The target was the endoribonuclease YbeY from Gemmatimonadota, and the binder was a nanobody (VHH). The site ran from the end of a helix, across neighboring strands, and into a proline-rich loop.

Target sequence: MLMGVARRVLAWERAPAGSRVEITLLSAAAMRRLNRRATGRRGLTDVIAYALPQPDGRLVGDVYICPAAAARVARNGVGMNEELMRLAVHGTLHVLGYDHPESARRTRSAMWRLQERYVQRLVRSRR

Starting nanobody: QVQLQESGGGLVQPGGSLRLSCAASGTDLSRHATGWYRQAPGKERELVASINMIDATAYAESVEGRFTISRDNVKNTLYLQMNSLKPEDTAMYYCRDYYHGSWGQGTQVTVSS

This is the structural model for those sequences.
């Protein structure tokens, strides 16, 4: 499911042939360790993404999602599957080089708008 | 302002070794995918080695097994160890954040007999 989400985002963004994103689900403990390594912070986060650009032009990335952290931020009327899909889209856009502010202004960014557009496409196309 | 200063280039005979350094300021190399690029005369810049925030690495086929990228997070410095150098490795070498950043002056590597 989530690997298919990443593949669709890569296709919509016309990533070079052979580009790929791996999605890994982590326990809360594993995500805390990764977050400390990646950001220096000790807290729990819901998604971390890393790109590893390839000299041949392909893009290879890893997206780490913590379902336990995602459950804490899932809103009324938004199921866990949609929230996980959103995090997969979000992480894949980061791998592609998109960025956003870390503040509350994040949801007004161009990246956020693109993310929400892709999430709506995925929700509509589940069948 | 992000600044990257390359050093360590020079003239070396085929089969020799050099270690390039890239001192960074205004950015934390441990939080970015970064890499070494090179540009030979008349050619386009090409990425030859990359490293990301969790120390995964990738290399161009032409340098794999001979070049090693690494990072010292305490010194905020990126390195390229180049062994078994060949004349075709002759180029200006640059370090850079993959997605953003300006090109610096680079450091010249010349491999000739």
């Amino acid at each position: 499911m989530l690997m298919g989400v990443a593949r669709r985002v890569l296709a919509w963004e016309r990533a070079p042939a052979g580009s790929r994103v791996e999605i890994t689900l982590l326990s809360a403990a594993a995500m805390r360790r990764l977050n400390r390594r990646a950001t220096g912070r000790r807290g729990l986060t819901d998604v971390i993404a890393y790109a590893l650009p390839q000299p041949d032009g392909r893009l290879v990335g890893d997206v780490y999602i913590c379902p336990a952290a995602a459950a804490r931020v899932a809103r009324n009327g938004v199921g866990m599957n949609e929230e996980l899909m959103r995090l997969a889209v979000h992480g894949t856009l980061h791998v592609l080089g998109y960025d956003h502010p870390e503040s509350a202004r994040r949801t007004r960014s161009a990246m956020w708008r693109l993310q929400e557009r892709y999430v709506q496409r995925l929700v509509r196309s589940r069948r | 302002q992000v600044q990257l200063q390359e050093s360590g280039g020079g003239l070396v005979q085929p089969g020799g070794s050099l270690r390039l350094s890239c001192a960074a300021s205004g950015t934390d190399l441990s939080r970015h995918a970064t890499g070494w690029y090179r540009q030979a005369p008349g050619k386009e810049r090409e990425l030859v080695a990359s490293i990301n925030m969790i120390d995964a690495t990738a290399y161009a086929e032409s340098v794999e097994g001979r070049f090693t990228i690494s990072r010292d997070n305490v010194k905020n410095t990126l390195y390229l160890q180049m062994n078994s150098l060949k004349p075709e490795d002759t180029a200006m070498y640059y370090c850079r954040d993959y997605y953003h950043g300006s090109w610096g002056q680079g450091t010249q590597v010349t491999v000739s007999s």

All structures and outcomes here came from computational prediction, and none was measured at the bench. Residues are numbered sequentially along each chain, with no antibody scheme. Each variant was built from and compared with the baseline, meaning the best design at that point.

At the start, the nanobody gathered around the target's Tyr50 to Pro55 stretch. In CDR2, Ser50 and Asn52 hydrogen-bonded to that stretch's backbone, while framework residues Leu47 and Ala60 lay against its prolines. CDR1 reached the target's Thr39, and CDR3 reached a patch around its Leu96.

The first variant combined R31E, A33P, T57A and Y98H. The binder's Arg31 had rested on the target's Thr39 and hydrogen-bonded to its backbone, Ala33 and Tyr98 had touched the target's Pro53, and Thr57 had grazed its Leu52. Predicted binding was weaker. Glu31 found no lasting partner, although Pro33 added contact with the target's Ala51. Losing the arginine's hydrogen bond was a plausible cost, but the mutations were not separable.

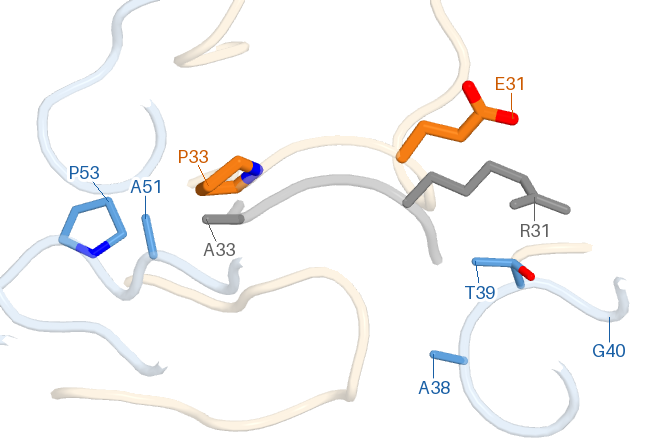
R31E and A33P, with old side chains in gray, new ones in orange, and target residues including Thr39, Ala51 and Pro53 in blue. The close-ups each come from a single predicted structure, whose polar contacts are dashed; some don't hold up in repeat predictions, and the text doesn't count them.

N52F replaced the CDR2 asparagine that hydrogen-bonded to the backbone of the target's Ala51 and lay against its Leu52. Predicted binding became much weaker, and the nanobody could not be placed reliably. A phenyl ring cannot reproduce an amide's hydrogen bonding, and it may also have been too large to sit so near the strand.

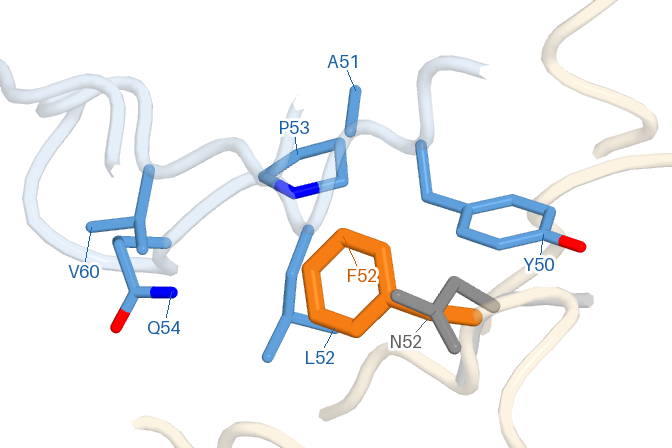
N52F laid onto the baseline's pose, beside the target's Ala51, Leu52 and Pro53.

Y99F removed the hydroxyl from a CDR3 tyrosine that touched the target's Ala51, Leu96 and Gly97 and hydrogen-bonded to its Val95 backbone. Predicted binding was stronger, and this became the baseline. Phe99 gave up the hydrogen bond, kept the other contacts and added the target's Leu59. That leucine-lined patch probably suited a fully nonpolar ring.

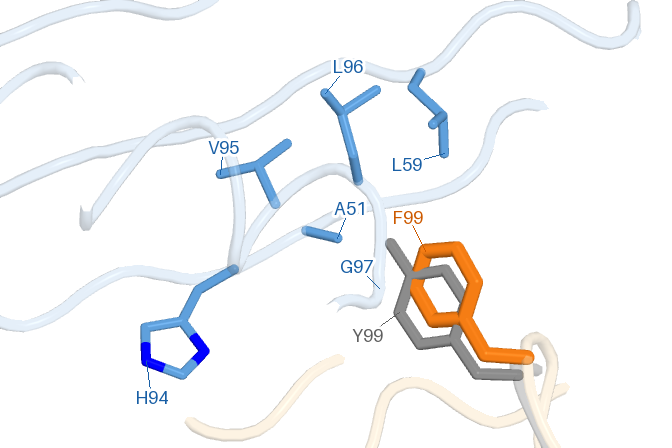
Y99F among the target's Ala51, Leu59, Val95, Leu96 and Gly97.

Next came A33P alone, at the CDR1 alanine facing the target's Pro53. It strengthened predicted binding and was carried forward alongside Y99F. Pro33 touched the same target proline, while the binder's Phe99 lost contact with the target's Ala51, so the contacts did not explain the gain. Proline restricts the backbone and may have steadied a useful CDR1 shape.

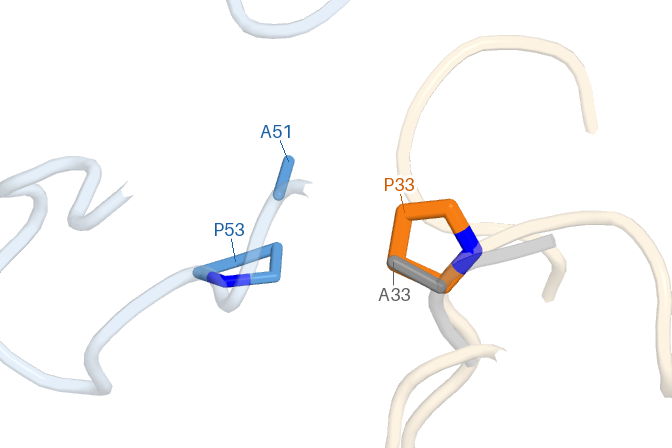
A33P next to the target's Ala51 and Pro53.

Y98F took the hydroxyl off the binder's Tyr98, which in this baseline lay against the target's Pro53 and Leu59. The result was much weaker predicted binding. Phe98 kept only Pro53, and its neighbor Phe99 came away from the target's Leu59, Leu96 and Gly97. In this background, the tyrosine seemed to help hold CDR3 against the leucine patch.

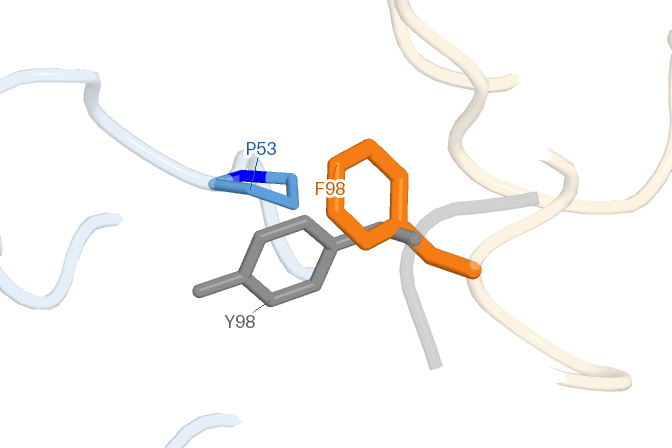
Y98F at the target's Pro53, with the old binder laid onto the new pose.

P33I, S50N, Y59R and Y98I were tried together. The binder's Pro33 and Tyr98 had touched the target's Pro53, with Tyr98 also reaching its Leu59. The binder's Ser50 had bonded to that proline's backbone, and Tyr59 had skimmed the target's Pro55. Predicted binding was far weaker. Asn50 preserved the hydrogen bond, but Ile98 made no steady contact and Phe99 lost the target's Leu59 and Leu96. A loosened CDR3 was one possible cause.

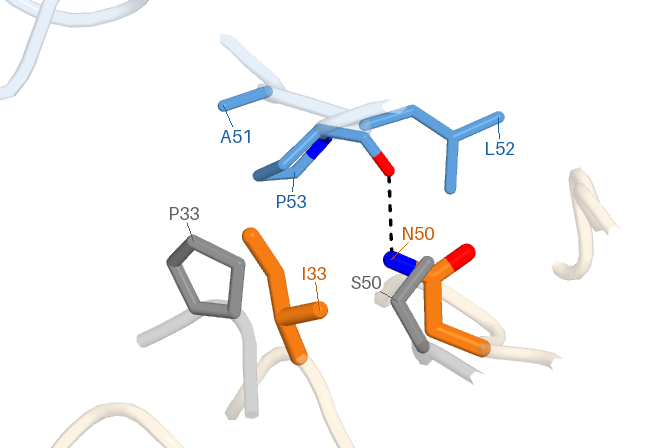
P33I and S50N along the target's Ala51, Leu52 and Pro53.

M53E put a negative charge in place of the CDR2 methionine resting on the target's Tyr50. Predicted binding was essentially unchanged, so the baseline kept methionine. Glu53 still lay against the ring, suggesting that the methylene groups of glutamate could supply similar packing.

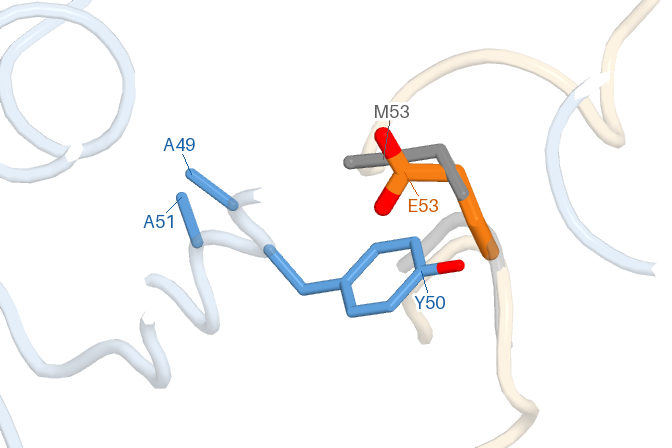
M53E beside the target's Ala49, Tyr50 and Ala51.

Another variant carried A56P, A58V, Y98F and F99D. The binder's Ala56 had brushed the target's Leu52 and Ala58 had sat against it, while the CDR3 rings had covered the target's Pro53, Leu59, Leu96 and Gly97. Predicted binding weakened sharply, with no dependable arrangement of the complex. Putting aspartate against leucines would be costly, though the proline or valine could also have disturbed CDR2.

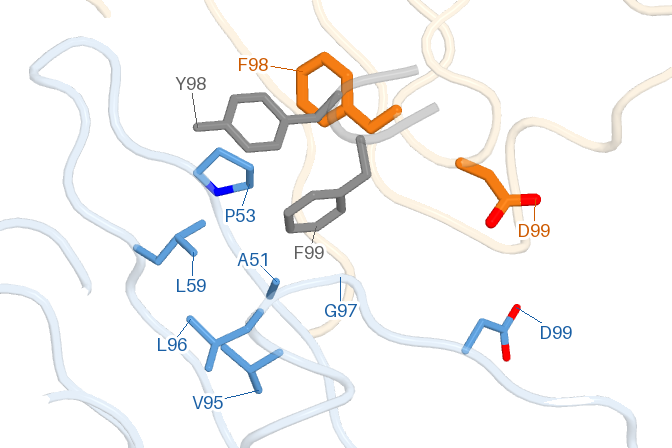
Y98F and F99D laid onto the baseline's pose, near the target's Pro53, Leu59, Leu96 and Gly97.

A58S added a hydroxyl to the small CDR2 side chain that contacted the target's Leu52. Predicted binding was much weaker, and no trustworthy pose remained to show why. A hydroxyl beside a leucine generally needs a hydrogen-bond partner to offset burial, and it may not have found one in this background.

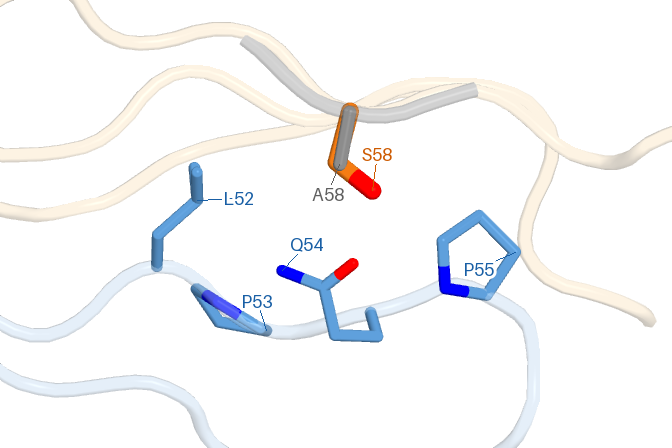
A58S laid onto the baseline's pose, by the target's Leu52 through Pro55.

P33E, S50F, T57L and Y98M came as a set. The binder's Pro33, Ser50 and Tyr98 had surrounded the target's Pro53, with the serine bonded to its backbone, while Thr57 had only skirted the target's Leu52. This gave far weaker predicted binding and no reliable placement. Charge and bulk around the target proline, along with a missing hydrogen bond, could all have contributed.

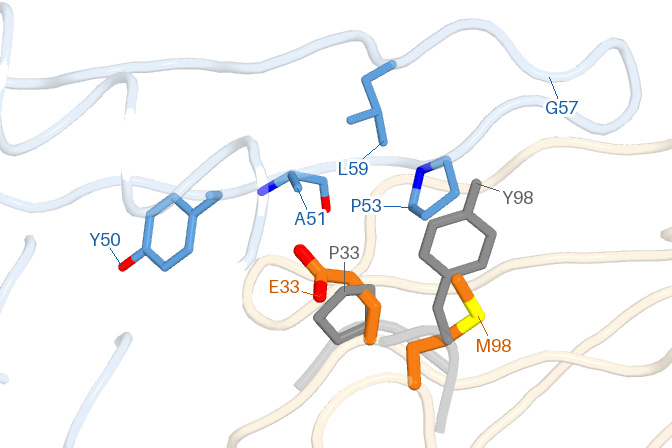
P33E and Y98M laid onto the baseline's pose, near the target's Ala51, Pro53 and Leu59.

N52D exchanged amide for carboxylate at the binder residue that bonded to the target's Ala51 backbone and touched its Leu52. Predicted binding was much weaker, and the complex's arrangement was uncertain. Aspartate has nearly the shape of asparagine but lacks its side-chain donor. Taken with N52F, this suggested that the position needed to donate a hydrogen bond.

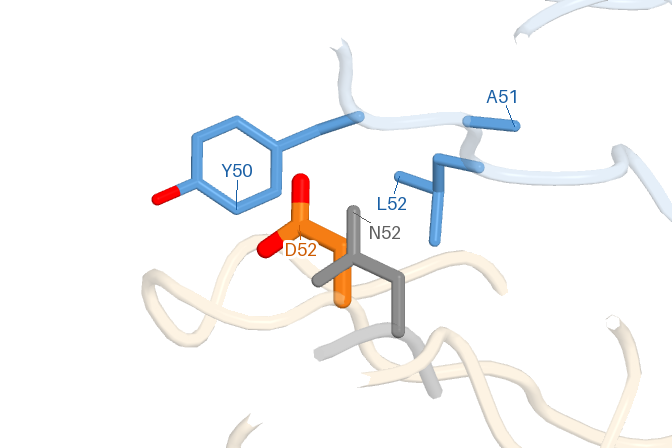
N52D beside the target's Tyr50, Ala51 and Leu52.

M53F placed an aromatic ring where the binder's methionine met the target's Tyr50. Predicted binding came out weaker. Phe53 kept that contact and also reached the target's Ala38, so lost contacts were not the explanation. A rigid ring may have fitted less comfortably than flexible methionine or glutamate.

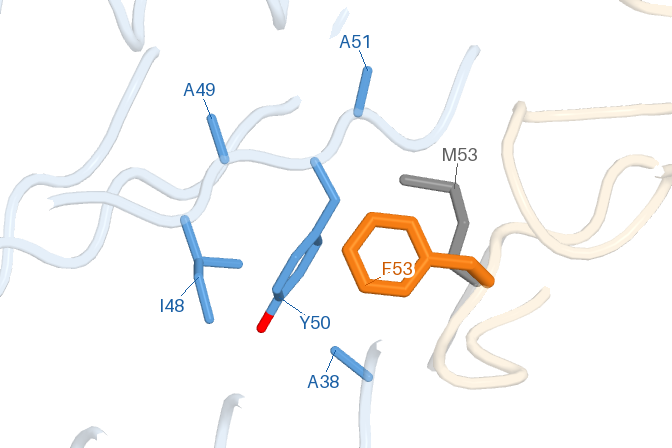
M53F with target residues including Ala38 and Tyr50.

Y98N put a short polar side chain in place of the CDR3 ring that spanned the target's Pro53 and Leu59. Much weaker predicted binding followed. Asn98 hardly reached Pro53, and the binder's Phe99 left the leucine patch. New contacts elsewhere, including the binder's Ile54 with the target's Tyr64, apparently could not compensate for the CDR3 losses.

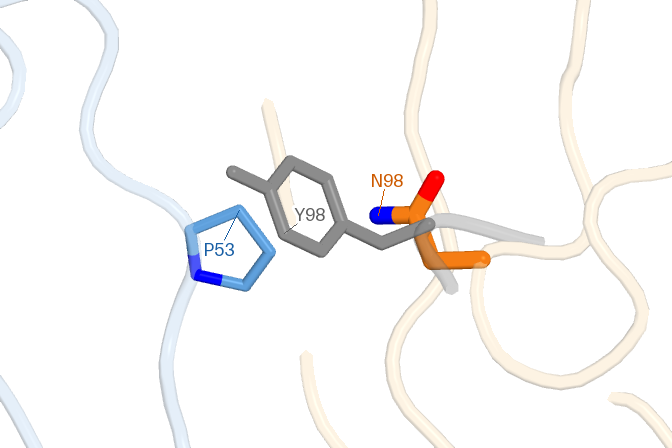
Y98N at the target's Pro53, with the old binder laid onto the new pose.

P33V swapped the CDR1 proline lying against the target's Pro53 for a branched residue of similar size. Predicted binding was far weaker. Val33 touched the target's Ala51 as well as Pro53, yet the binder's Phe99 lost the target's Leu59, Leu96 and Gly97. This hinted that position 33 influenced how CDR3 sat, beyond its own direct contacts.

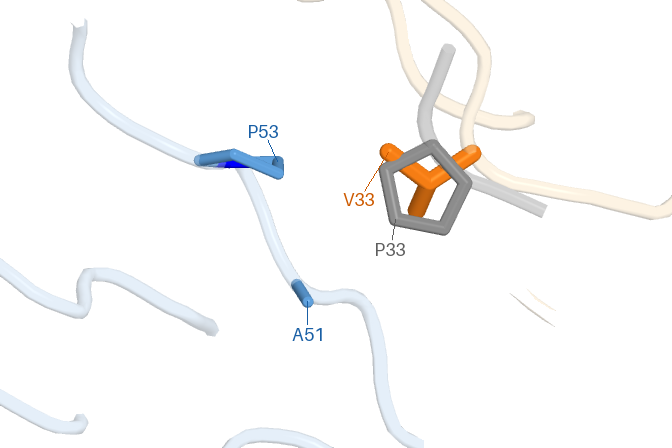
P33V next to the target's Ala51 and Pro53.

M53E, A56R, A58S and Y98F were then combined. The binder's Met53 had rested on the target's Tyr50, Ala56 and Ala58 had respectively grazed and contacted its Leu52, and Tyr98 had touched its Pro53 and Leu59. Predicted binding was stronger, and all four mutations entered the baseline.

Arg56 lay along the target's Leu52 and formed a salt bridge with its Asp62. Ser58 hydrogen-bonded to the target's Pro53 backbone, the backbone of Glu53 bonded to the target's Arg37, and the binder's Arg31 gained bonds to the target's backbone at Ala38 and Thr39. Meanwhile the binder's Phe99 left the leucine patch. Alone, M53E had been neutral, and A58S and Y98F had each been very damaging, so the effects were not additive. The salt bridge may have seated CDR2 so that the serine found a partner and CDR3 mattered less, but A56R was never tried by itself.

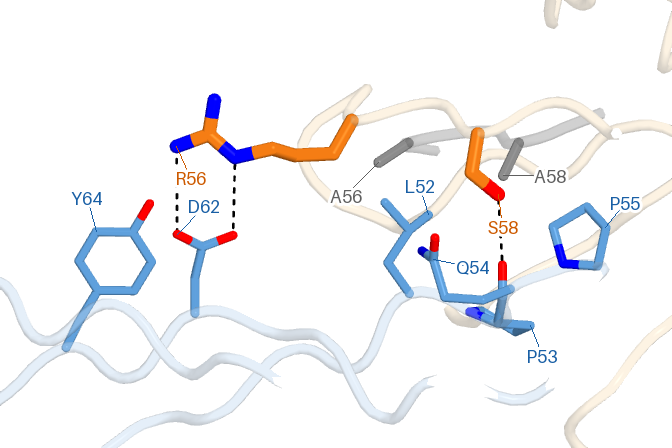
A58S and A56R with the target's Leu52, Pro53, Asp62 and Tyr64.

I51R, I54Y, R56A and F98Y were made on that baseline. The binder's Ile51 had brushed the target's Leu52, Ile54 had nestled among its Tyr50, Asp62 and Tyr64, Arg56 had paired with that aspartate, and Phe98 had touched its Pro53. Predicted binding became far weaker, with no convincing pose. Removing the salt bridge and crowding the space around position 54 were both reasonable suspects, though neither was isolated.

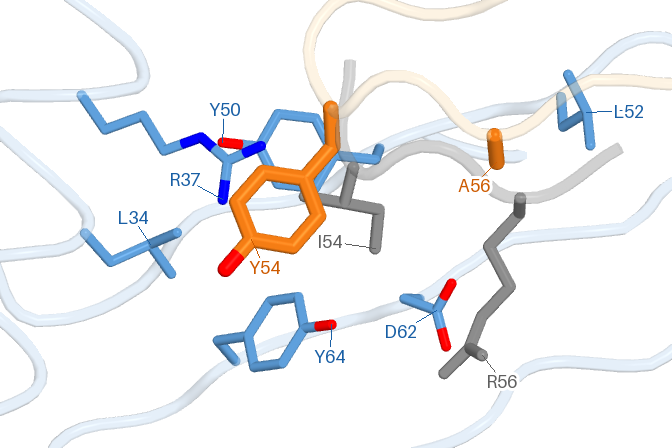
I54Y and R56A near the target's Tyr50, Leu52, Asp62 and Tyr64.

The next variant joined N52D, T57S, S58T and F98M. The binder's Asn52 and Ser58 had bonded to the target's backbone at Ala51 and Pro53, Thr57 had lightly touched its Leu52, and Phe98 had rested on its Pro53. Predicted binding was much weaker, and the nanobody had no well-defined position. N52D had done similar damage alone in an earlier baseline, making it a likely contributor.

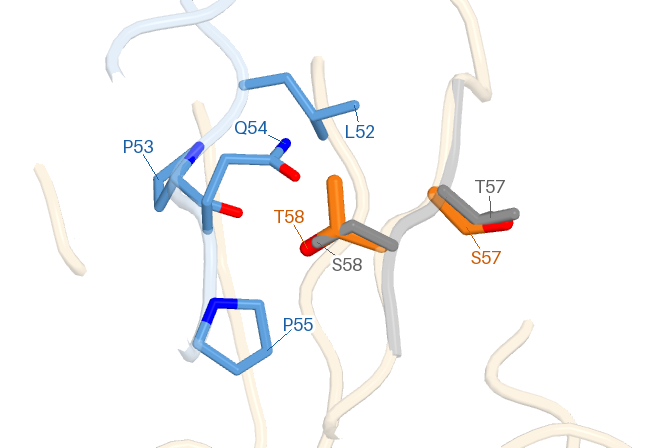
S58T and T57S laid onto the baseline's pose, by the target's Leu52 through Pro55.

R56Y replaced the binder's arginine that ran along the target's Leu52 and paired with its Asp62. This weakened predicted binding. Tyr56 still touched the aspartate, but the salt bridge and leucine contact were gone, and the binder's Ile54 no longer reached Asp62. Arginine probably suited the spot by offering a nonpolar stem to the leucine and a positive tip to the carboxylate.

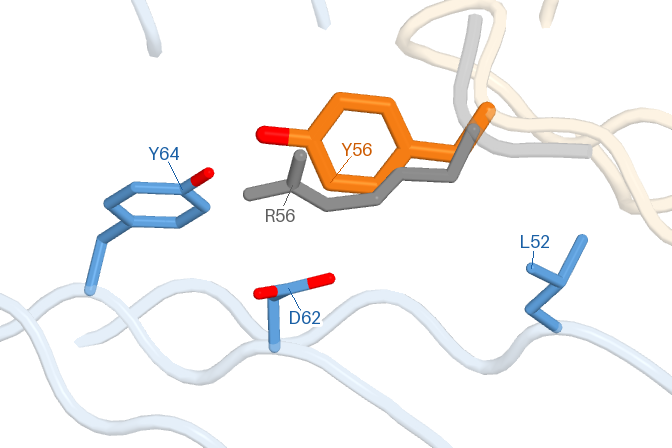
R56Y among the target's Leu52, Asp62 and Tyr64.

R31M, S50G, E53V and R56F were introduced together. The binder's Arg31 had bonded to the target's backbone at Ala38 and Thr39, Ser50 to its backbone at Pro53, the main chain of Glu53 to its Arg37, and Arg56 to its Asp62. Predicted binding was far weaker, and no reliable complex emerged. Stripping out so much polar side-chain chemistry probably left little to fix the nanobody's orientation.

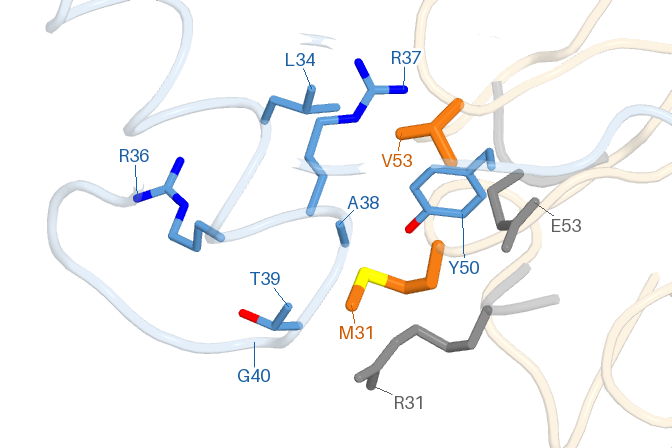
R31M and E53V near the target's Arg37, Ala38, Thr39 and Tyr50.

The best design overall therefore carried A33P, M53E, A56R, A58S, Y98F and Y99F. Its predicted binding was much stronger than that of the starting nanobody, and its interface was modelled with confidence.

Final nanobody: QVQLQESGGGLVQPGGSLRLSCAASGTDLSRHPTGWYRQAPGKERELVASINEIDRTSYAESVEGRFTISRDNVKNTLYLQMNSLKPEDTAMYYCRDFFHGSWGQGTQVTVSS

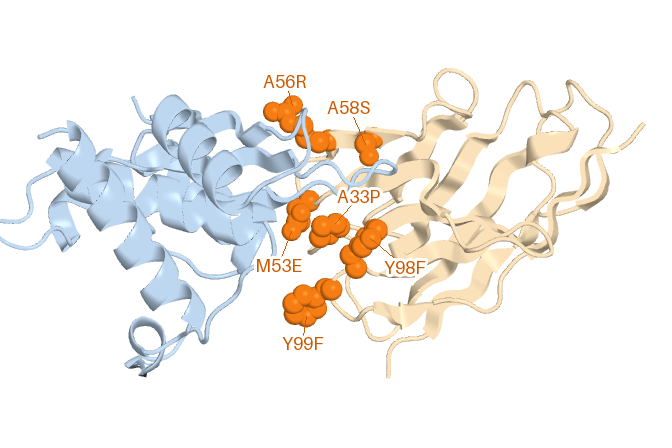
The whole final complex, with the target in pale blue, the binder in pale orange, and side chains that differ from the start as orange spheres.

For this target, the predictions favored a CDR2 that gripped the backbone of the Tyr50 to Pro55 stretch with small polar side chains. Binder position 52 wanted asparagine, facing the target's Ala51, and serine at 50 bonded to its Pro53. Serine at 58 joined them only in the final combination. Arginine at 56 matched the target's Leu52 and Asp62, isoleucine at 54 fitted between its Tyr50 and Tyr64, and a flexible methionine or glutamate at 53 did better than phenylalanine.

Around that core, the favored design enclosed the target's Pro53 with binder residues Pro33, Leu47 and an aromatic ring at 98, while Arg31 held the end of the target's helix. Tyrosine was preferred at 98 while the binder's Phe99 occupied the leucine patch, and phenylalanine was accepted only alongside the remodelled CDR2. The predictions argued against aspartate or phenylalanine at binder position 52, replacing the proline at 33, a nonaromatic residue at 98, and giving up the positive charge at 56. They also gave reason to retest rejected mutations in new combinations, since two that fared very poorly alone belonged to the best design.